The target is the Holliday junction resolvase from Lacticaseibacillus.

Target sequence: MTQYAQRAFTGEPLEGPIDFRLKIYRPIQKAGSKALKAKKVSGEILPTVKPDLDNVYKAVSDALTGIVYVDDNQVTDLLVIKRYSDNPRVEVEIKGLE

Starting antibody Fv, with each chain numbered sequentially: VH: QVQLVQSGAEVKKPGSSVKVSCKASGGNFLLSKFSWVRQAPGQGLEWMGWISRLLDFENYAQKFQGRVIITADESSNTAYMELNSLKSEDTAVYYCAKSAIPIYVNGKLLTPGAGDIWGQGTMVTVSS VL: DIVLTQTPLSLPVSLGDQASISCRSSQSLLYEDGYIDLHWYLQKPGQSPKLLIYKASNRFSGVPDRFSGSGSGTDFTLKISRVEAEDLGVYFCSQDYSYYTYTFGAGTKLELK

Structure prediction before any mutation:
Amino acid sequence: MTQYAQRAFTGEPLEGPIDFRLKIYRPIQKAGSKALKAKKVSGEILPTVKPDLDNVYKAVSDALTGIVYVDDNQVTDLLVIKRYSDNPRVEVEIKGLE
Amino acid sequence: QVQLVQSGAEVKKPGSSVKVSCKASGGNFLLSKFSWVRQAPGQGLEWMGWISRLLDFENYAQKFQGRVIITADESSNTAYMELNSLKSEDTAVYYCAKSAIPIYVNGKLLTPGAGDIWGQGTMVTVSS
Amino acid sequence: DIVLTQTPLSLPVSLGDQASISCRSSQSLLYEDGYIDLHWYLQKPGQSPKLLIYKASNRFSGVPDRFSGSGSGTDFTLKISRVEAEDLGVYFCSQDYSYYTYTFGAGTKLELK
Repeated sequence: MTQYAQRAFTGEPLEGPIDFRLKIYRPIQKAGSKALKAKKVSGEILPTVKPDLDNVYKAVSDALTGIVYVDDNQVTDLLVIKRYSDNPRVEVEIKGLE
Repeated sequence: QVQLVQSGAEVKKPGSSVKVSCKASGGNFLLSKFSWVRQAPGQGLEWMGWISRLLDFENYAQKFQGRVIITADESSNTAYMELNSLKSEDTAVYYCAKSAIPIYVNGKLLTPGAGDIWGQGTMVTVSS
Repeated sequence: DIVLTQTPLSLPVSLGDQASISCRSSQSLLYEDGYIDLHWYLQKPGQSPKLLIYKASNRFSGVPDRFSGSGSGTDFTLKISRVEAEDLGVYFCSQDYSYYTYTFGAGTKLELK
């Protein structure tokens, strides 16, 4: 993760306060009806199963430290959400607030 | 540097089980996806399943569903593959491979999505 | 399930030849976000597979520039501009992003004729 972030972000790390938005798109379980899976894809059913949001945030924020920003204590505004998806992935939006 | 070190070769009798370990050193274990792939002598690569601790999810190839259990222990940075009810056809080299789940930062995909690190392989021989 | 079909299965060459290996997918590997889920590996005798090309055309670190990958959608090609002895082995294409599965082609053995 850190190695790839270094290749993608060659500018100076952000030093001021940051807004950090994390969206976790977890896989849909194989068990269940087509109707149940469709509700998970649409967002009508939200995941109340692992992963835990704080664990994902800690892993991702640590990996970007020293590359996108200097220290994760710069995070003053935080949003973390979890959804089902047919396209499992993690999306991060980072923006300087000043 | 990231390395995957697998447990040693095993000789098993038909009907028994084998559990192969894959210890990751370096890198970020939680952000990694671990796949298990086997190769019978003289044959191609056969995917068995994968686990992601980040997403807390595992999936198995249909051929192995019900016989394979893949686990990961974050505290020891070790992934495991257990194959039950062994047959002579299960004689193969078993590999673990690390990749990453797709991670986007500000719309840019950071992870290659491919298995970039492979363990050395573990020979499992099933014979009477 | 996605099926990857490699051709040829065996490719006899002389050193210095150009080599070309095909991988065809049963469905498109180009996704809406632009991700191309096709990768190439080389397995030398007695060794683990090693990543050569990821996302159809990107050379992995340390891979010589005589290796190139191309293609999008369902038809993909790996080319070696001048085969060297260290290039001999079995080449696999793979996908592992969509449908929660990881699929390999059957392999192409690059060998001296």

All structures here, and every gain, loss or tie in affinity, are computed estimates rather than measurements.

## Round 1: heavy-chain 106 and 107

The heavy-chain Asn106→Val and Gly107→Ala swaps in CDR-H3 severely compromise predicted affinity. Val106 keeps the backbone hydrogen bond with target Val92 but lacks the amide that bonded to the backbone of target Ile94. Ala107 only grazes target Glu93, and heavy-chain Val105 loses target Leu64. The missing bond or the loss of glycine's flexibility could be responsible. The starting design remains the baseline.

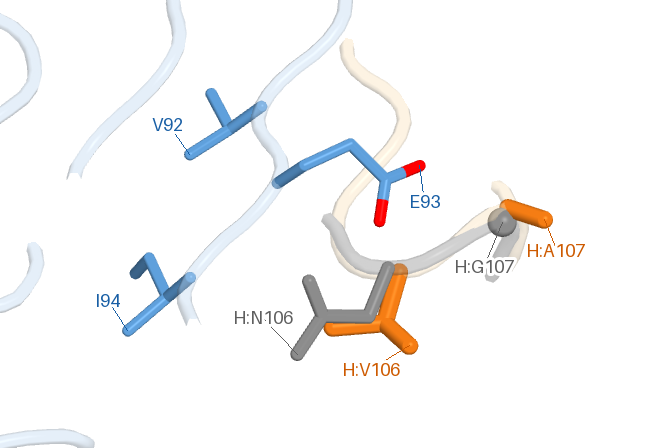
Heavy-chain Asn106→Val and Gly107→Ala, with old side chains in gray, new ones in orange, and target Val92, Glu93 and Ile94 in blue. Dashes in these pictures mark polar contacts in a single prediction; the text goes by what most predictions agree on, which may be fewer bonds.

## Round 2: heavy-chain 110

With heavy-chain Leu110→Lys, the binder is predicted to bind more weakly than the baseline. Leucine rests against target Ala5 and Phe9, whereas lysine finds no lasting partner. A charged side chain probably suits this nonpolar patch poorly, and leucine stays.

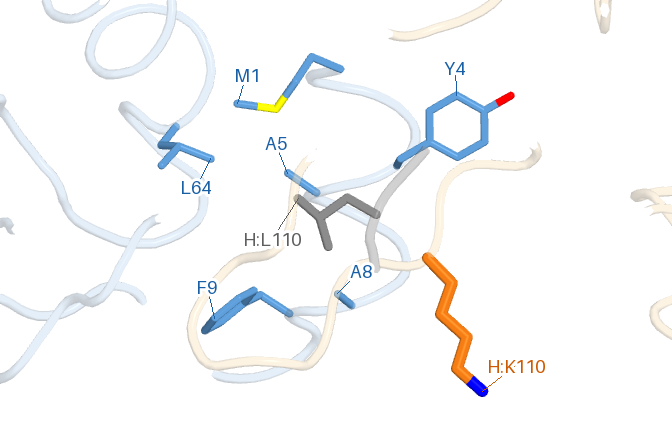
Heavy-chain Leu110→Lys beside target Ala5, Ala8 and Phe9.

## Round 3: heavy-chain 59 and 108

For heavy-chain Asn59→Trp and Lys108→Arg, the prediction is no change in affinity. Trp59 still lies against target Lys30 but gives up the hydrogen bond to it, while heavy-chain Gln65 gains one. Arg108 bonds to the backbone of target Ala8 just as lysine does. Swaps that merely tie are not carried forward.

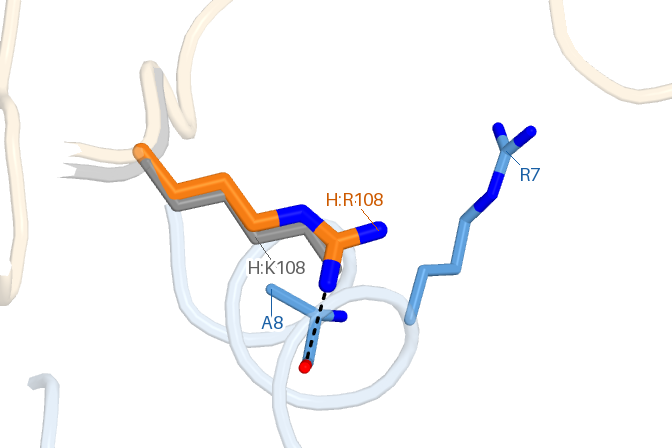
Heavy-chain Lys108→Arg with target Arg7 and Ala8.

## Round 4: heavy-chain 100, light-chain 31

The binder with heavy-chain Ala100→Asp and light-chain Tyr31→Lys is predicted to outbind the baseline. Neither original residue has a steady target contact. Now Asp100 brushes target Met1 and Tyr4, Lys31 just reaches target Asn87, and light-chain Phe60 settles against target Tyr4. These modest contacts don't reveal which swap matters, and both enter the baseline.

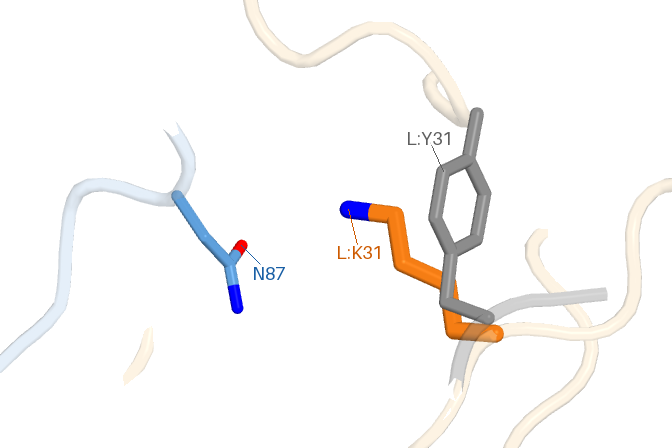
Light-chain Tyr31→Lys next to target Asn87.

## Round 5: heavy-chain 102 and 116

The heavy-chain Pro102→Met and Asp116→Val swaps lower predicted affinity. Met102 keeps the backbone pairing with target Val90 and adds one with Val92, but its packing moves from target Arg89 to Glu91. Val116 replaces a hydrogen bond to target Tyr4 with nonpolar contact.

The binder also shifts, and CDR-H2 loses contact with target Arg26 and Lys50. Proline's rigidity may help position CDR-H3, though that is not tested separately. Both swaps are dropped.

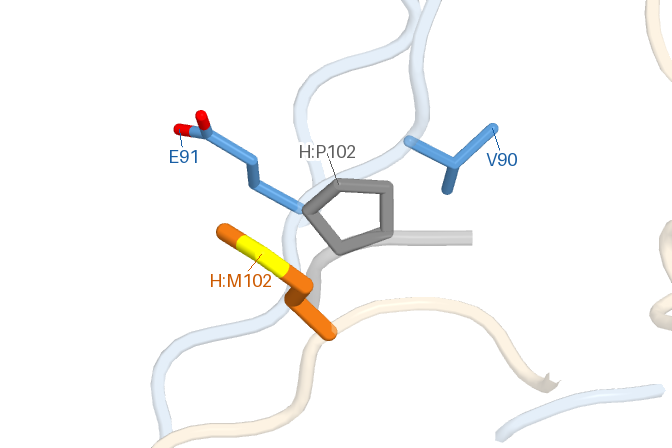
Heavy-chain Pro102→Met near target Val90 and Glu91, with the old binder overlaid on the new pose.

## Round 6: heavy-chain 31, light-chain 54

Next come heavy-chain Leu31→Met and light-chain Tyr54→Phe, and this binder is expected to bind about as strongly as the baseline. Methionine covers target Ala59 and Val60 as leucine does, consistent with their similar size and hydrophobicity. Removing the hydroxyl at framework position 54 loses a marginal contact with target Arg7.

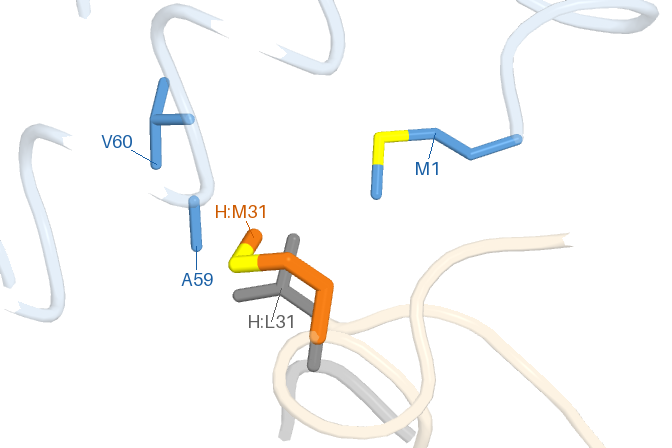
Heavy-chain Leu31→Met with target Met1, Ala59 and Val60.

## Round 7: heavy-chain 57 and 113

For heavy-chain Phe57→Tyr and Gly113→Ser, computed affinity is essentially unchanged. Either ring at CDR-H2 position 57 lies against target Pro27 and Lys30, and the added hydroxyl finds no target partner. Position 113 makes no steady contact before or after.

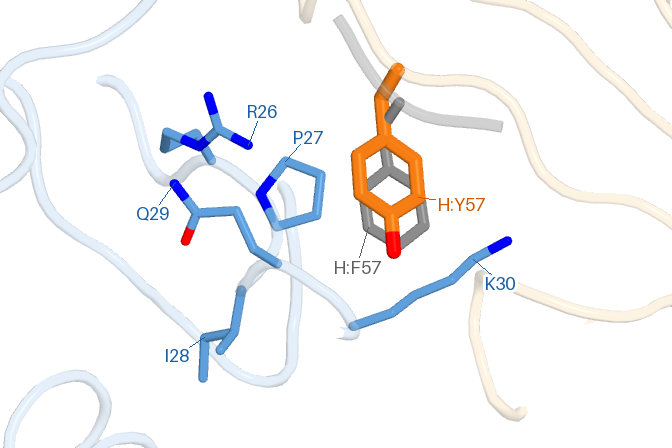
Heavy-chain Phe57→Tyr alongside target Arg26 through Lys30.

## Round 8: heavy-chain 116, light-chain 54

The binder with heavy-chain Asp116→Gln and light-chain Tyr54→Leu matches the baseline in predicted affinity. Gln116 loses the hydrogen bond to target Tyr4 and only skims Thr2 and Gln3. Leu54 moves against target Tyr4 as light-chain Phe60 leaves it. The bond may be dispensable, or the new packing may offset its loss.

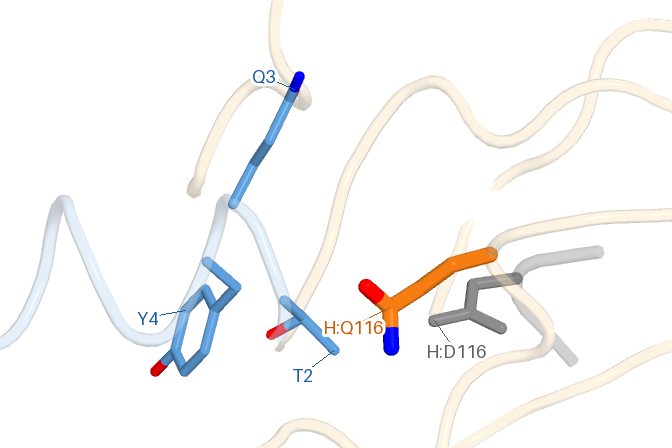
Heavy-chain Asp116→Gln near target Thr2, Gln3 and Tyr4.

## Round 9: heavy-chain 110

The heavy-chain Leu110→Ile swap leaves predicted affinity intact. Isoleucine keeps target Ala5 and trades Phe9 for Met1 and Ala8. Together with the lysine result, this suggests that hydrophobic character matters more here than exact shape.

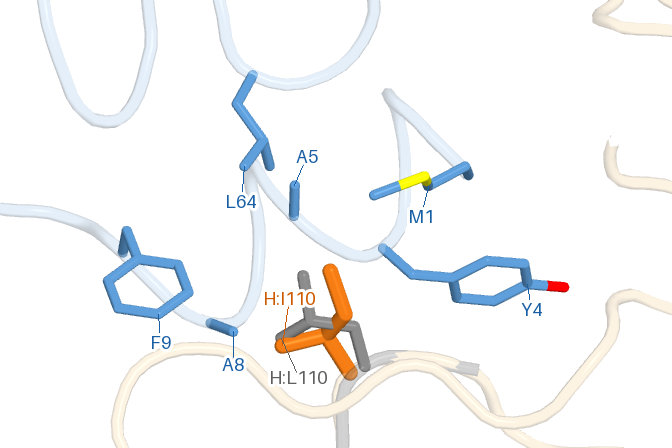
Heavy-chain Leu110→Ile among target Met1, Ala5, Ala8 and Phe9.

## Round 10: heavy-chain 56 and 104

With heavy-chain Asp56→Gln and Tyr104→Met, modelled binding is weaker than the baseline's. Gln56 keeps target Lys50 and adds Pro51, but removes a negative charge near that lysine. Met104 retains the backbone bonds to target Val90 and Val92 while losing tyrosine's contact with Arg89 and Glu91. Either swap could carry the cost, and neither is kept.

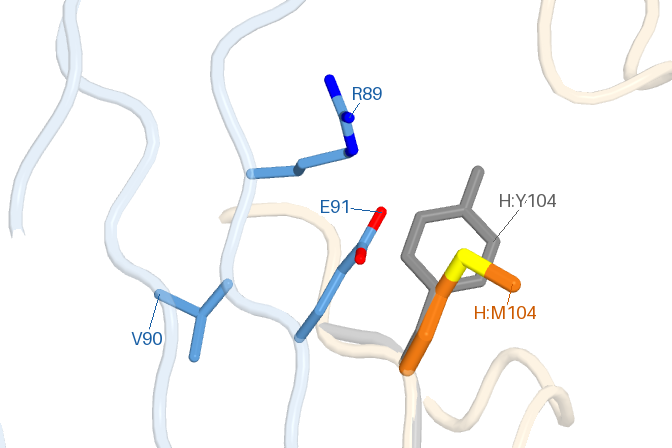
Heavy-chain Tyr104→Met beside target Arg89, Val90 and Glu91.

## Round 11: heavy-chain 103

For heavy-chain Ile103→Leu, the predicted outcome is no change in affinity. Leucine keeps target Met1 and adds Val90, while heavy-chain Val105 slips off target Val92. The two aliphatic isomers appear to serve equally well.

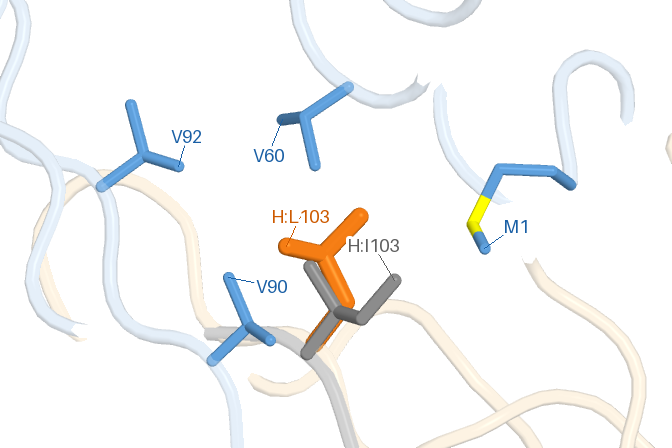
Heavy-chain Ile103→Leu with target Met1, Val60, Val90 and Val92.

## Round 12: heavy-chain 31, light-chain 54

The binder with heavy-chain Leu31→Ile and light-chain Tyr54→Leu is predicted to tie with the baseline. Ile31 holds target Ala59 but not Val60, and Leu54 again meets target Tyr4. Elsewhere, heavy-chain Asn28 gains a bond to the backbone of target Ala59 while CDR-H2 sheds some packing, so the changes may cancel.

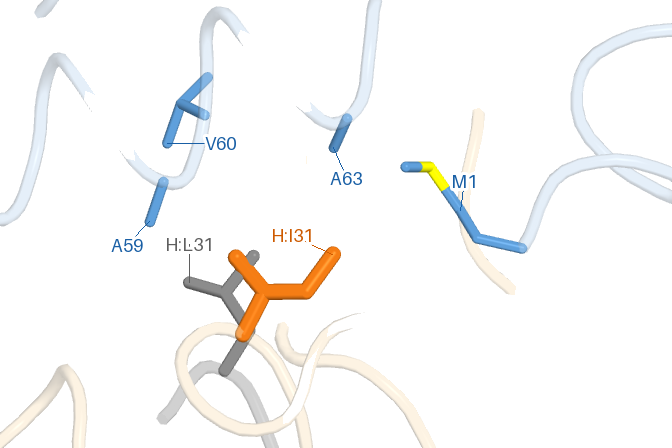
Heavy-chain Leu31→Ile near target Ala59, Val60 and Ala63.

## Round 13: heavy-chain 100

The heavy-chain Asp100→Phe swap preserves predicted affinity. The ring presses against target Met1 and Tyr4, which aspartate hardly reaches, yet the fuller contact brings no clear benefit. The negative charge is apparently not essential either. Asp100 stays.

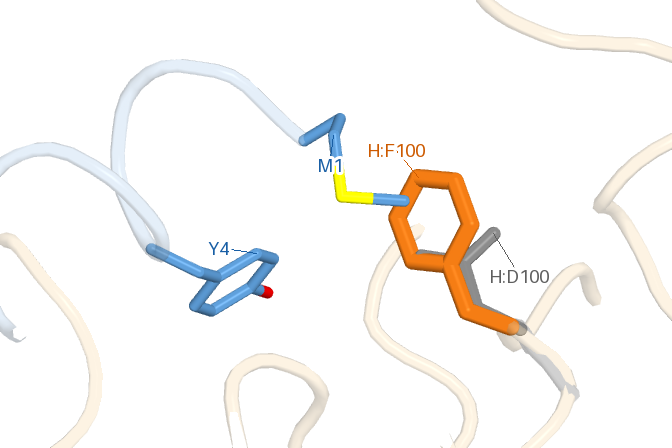
Heavy-chain Asp100→Phe beside target Met1 and Tyr4.

## Round 14: heavy-chain 55

With heavy-chain Leu55→Phe, the binder is predicted to bind more strongly than the baseline. This CDR-H2 residue keeps target Arg26 and Pro27, reaches Pro51, and gains a hydrogen bond from its backbone to Arg26. Aromatic rings often stack well on prolines, so bridging the two target loops plausibly explains the gain, although neighboring contacts also rearrange. Phe55 joins the baseline.

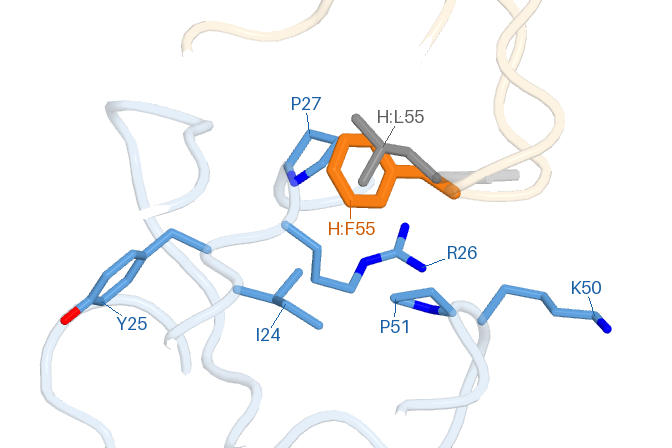
Heavy-chain Leu55→Phe with target Arg26, Pro27, Lys50 and Pro51.

## Round 15: heavy-chain 57, light-chain 100

For heavy-chain Phe57→Ala and light-chain Tyr100→Arg, predicted affinity stays level with the new baseline. Both rings touch target Pro27, and the CDR-L3 tyrosine also bonds to the backbone of target Ile28. Neither replacement holds a steady contact. New packing elsewhere, including light-chain Lys31 on target Asn87, may compensate, but the contacts don't really explain the tie.

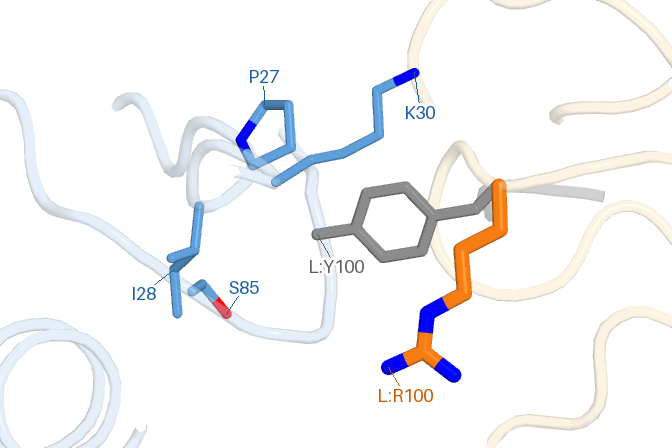
Light-chain Tyr100→Arg near target Pro27, Ile28, Lys30 and Ser85.

## Round 16: heavy-chain 104

The binder with heavy-chain Tyr104→His is expected to match the baseline. Like methionine, histidine keeps the backbone bonds to target Val90 and Val92 and loses the packing against Arg89 and Glu91. That lost packing alone is therefore unlikely to explain round 10.

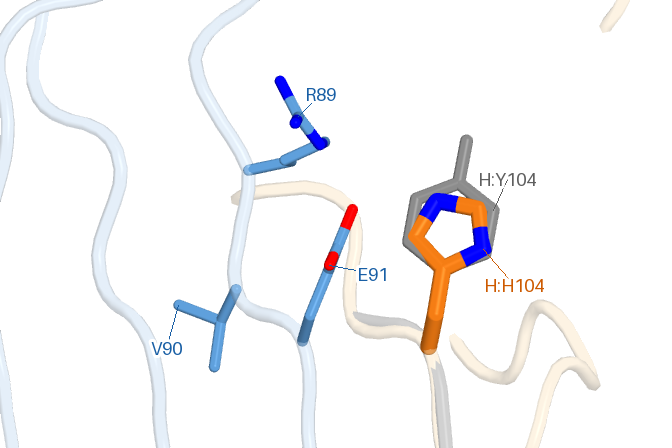
Heavy-chain Tyr104→His with target Arg89, Val90 and Glu91.

## Round 17: heavy-chain 104

The heavy-chain Tyr104→Trp swap leaves computed affinity about where it is. Tryptophan reproduces tyrosine's contacts with target Arg89 and Glu91 as well as its backbone pairing. The larger ring offers no evident advantage, so tyrosine stays.

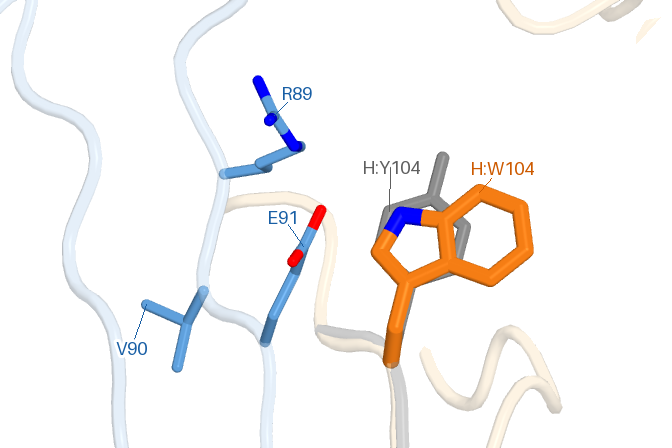
Heavy-chain Tyr104→Trp alongside target Arg89, Val90 and Glu91.

## What this target wants

The best design carries heavy-chain Leu55→Phe and Ala100→Asp plus light-chain Tyr31→Lys, and is predicted to bind far better than the starting Fv.

Final sequence: VH: QVQLVQSGAEVKKPGSSVKVSCKASGGNFLLSKFSWVRQAPGQGLEWMGWISRLFDFENYAQKFQGRVIITADESSNTAYMELNSLKSEDTAVYYCAKSDIPIYVNGKLLTPGAGDIWGQGTMVTVSS VL: DIVLTQTPLSLPVSLGDQASISCRSSQSLLKEDGYIDLHWYLQKPGQSPKLLIYKASNRFSGVPDRFSGSGSGTDFTLKISRVEAEDLGVYFCSQDYSYYTYTFGAGTKLELK

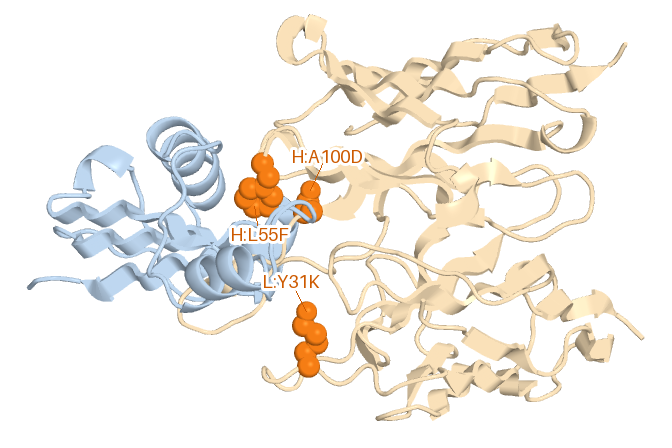
The whole final complex, with the target in pale blue, the binder in pale orange and side chains that differ from the start as orange spheres.

The predictions favor a CDR-H3 that pairs with the target's strand, using the backbones of heavy-chain Pro102, Tyr104 and Asn106 to bond with target Val90 and Val92. Position 104 accepts tyrosine, histidine or tryptophan. Around this pairing, aliphatic side chains at heavy-chain 103, 105 and 110 cover a nonpolar surface that includes target Met1, Ala5, Phe9 and Leu64. Leucine and isoleucine both work at 103 and 110.

In CDR-H2, the predictions favor phenylalanine at heavy-chain 55, spanning target Pro27 and Pro51. Heavy-chain Asp100 and light-chain Lys31 are favored as a pair, with the lysine hydrogen-bonding to target Asn87 in the final model. Heavy-chain 31 and 57 and light-chain 54 tolerate the replacements tried.

The predictions argue against lysine at heavy-chain 110 and against three heavy-chain combinations whose members remain untested alone: Met102 with Val116, Gln56 with Met104 and, above all, Val106 with Ala107.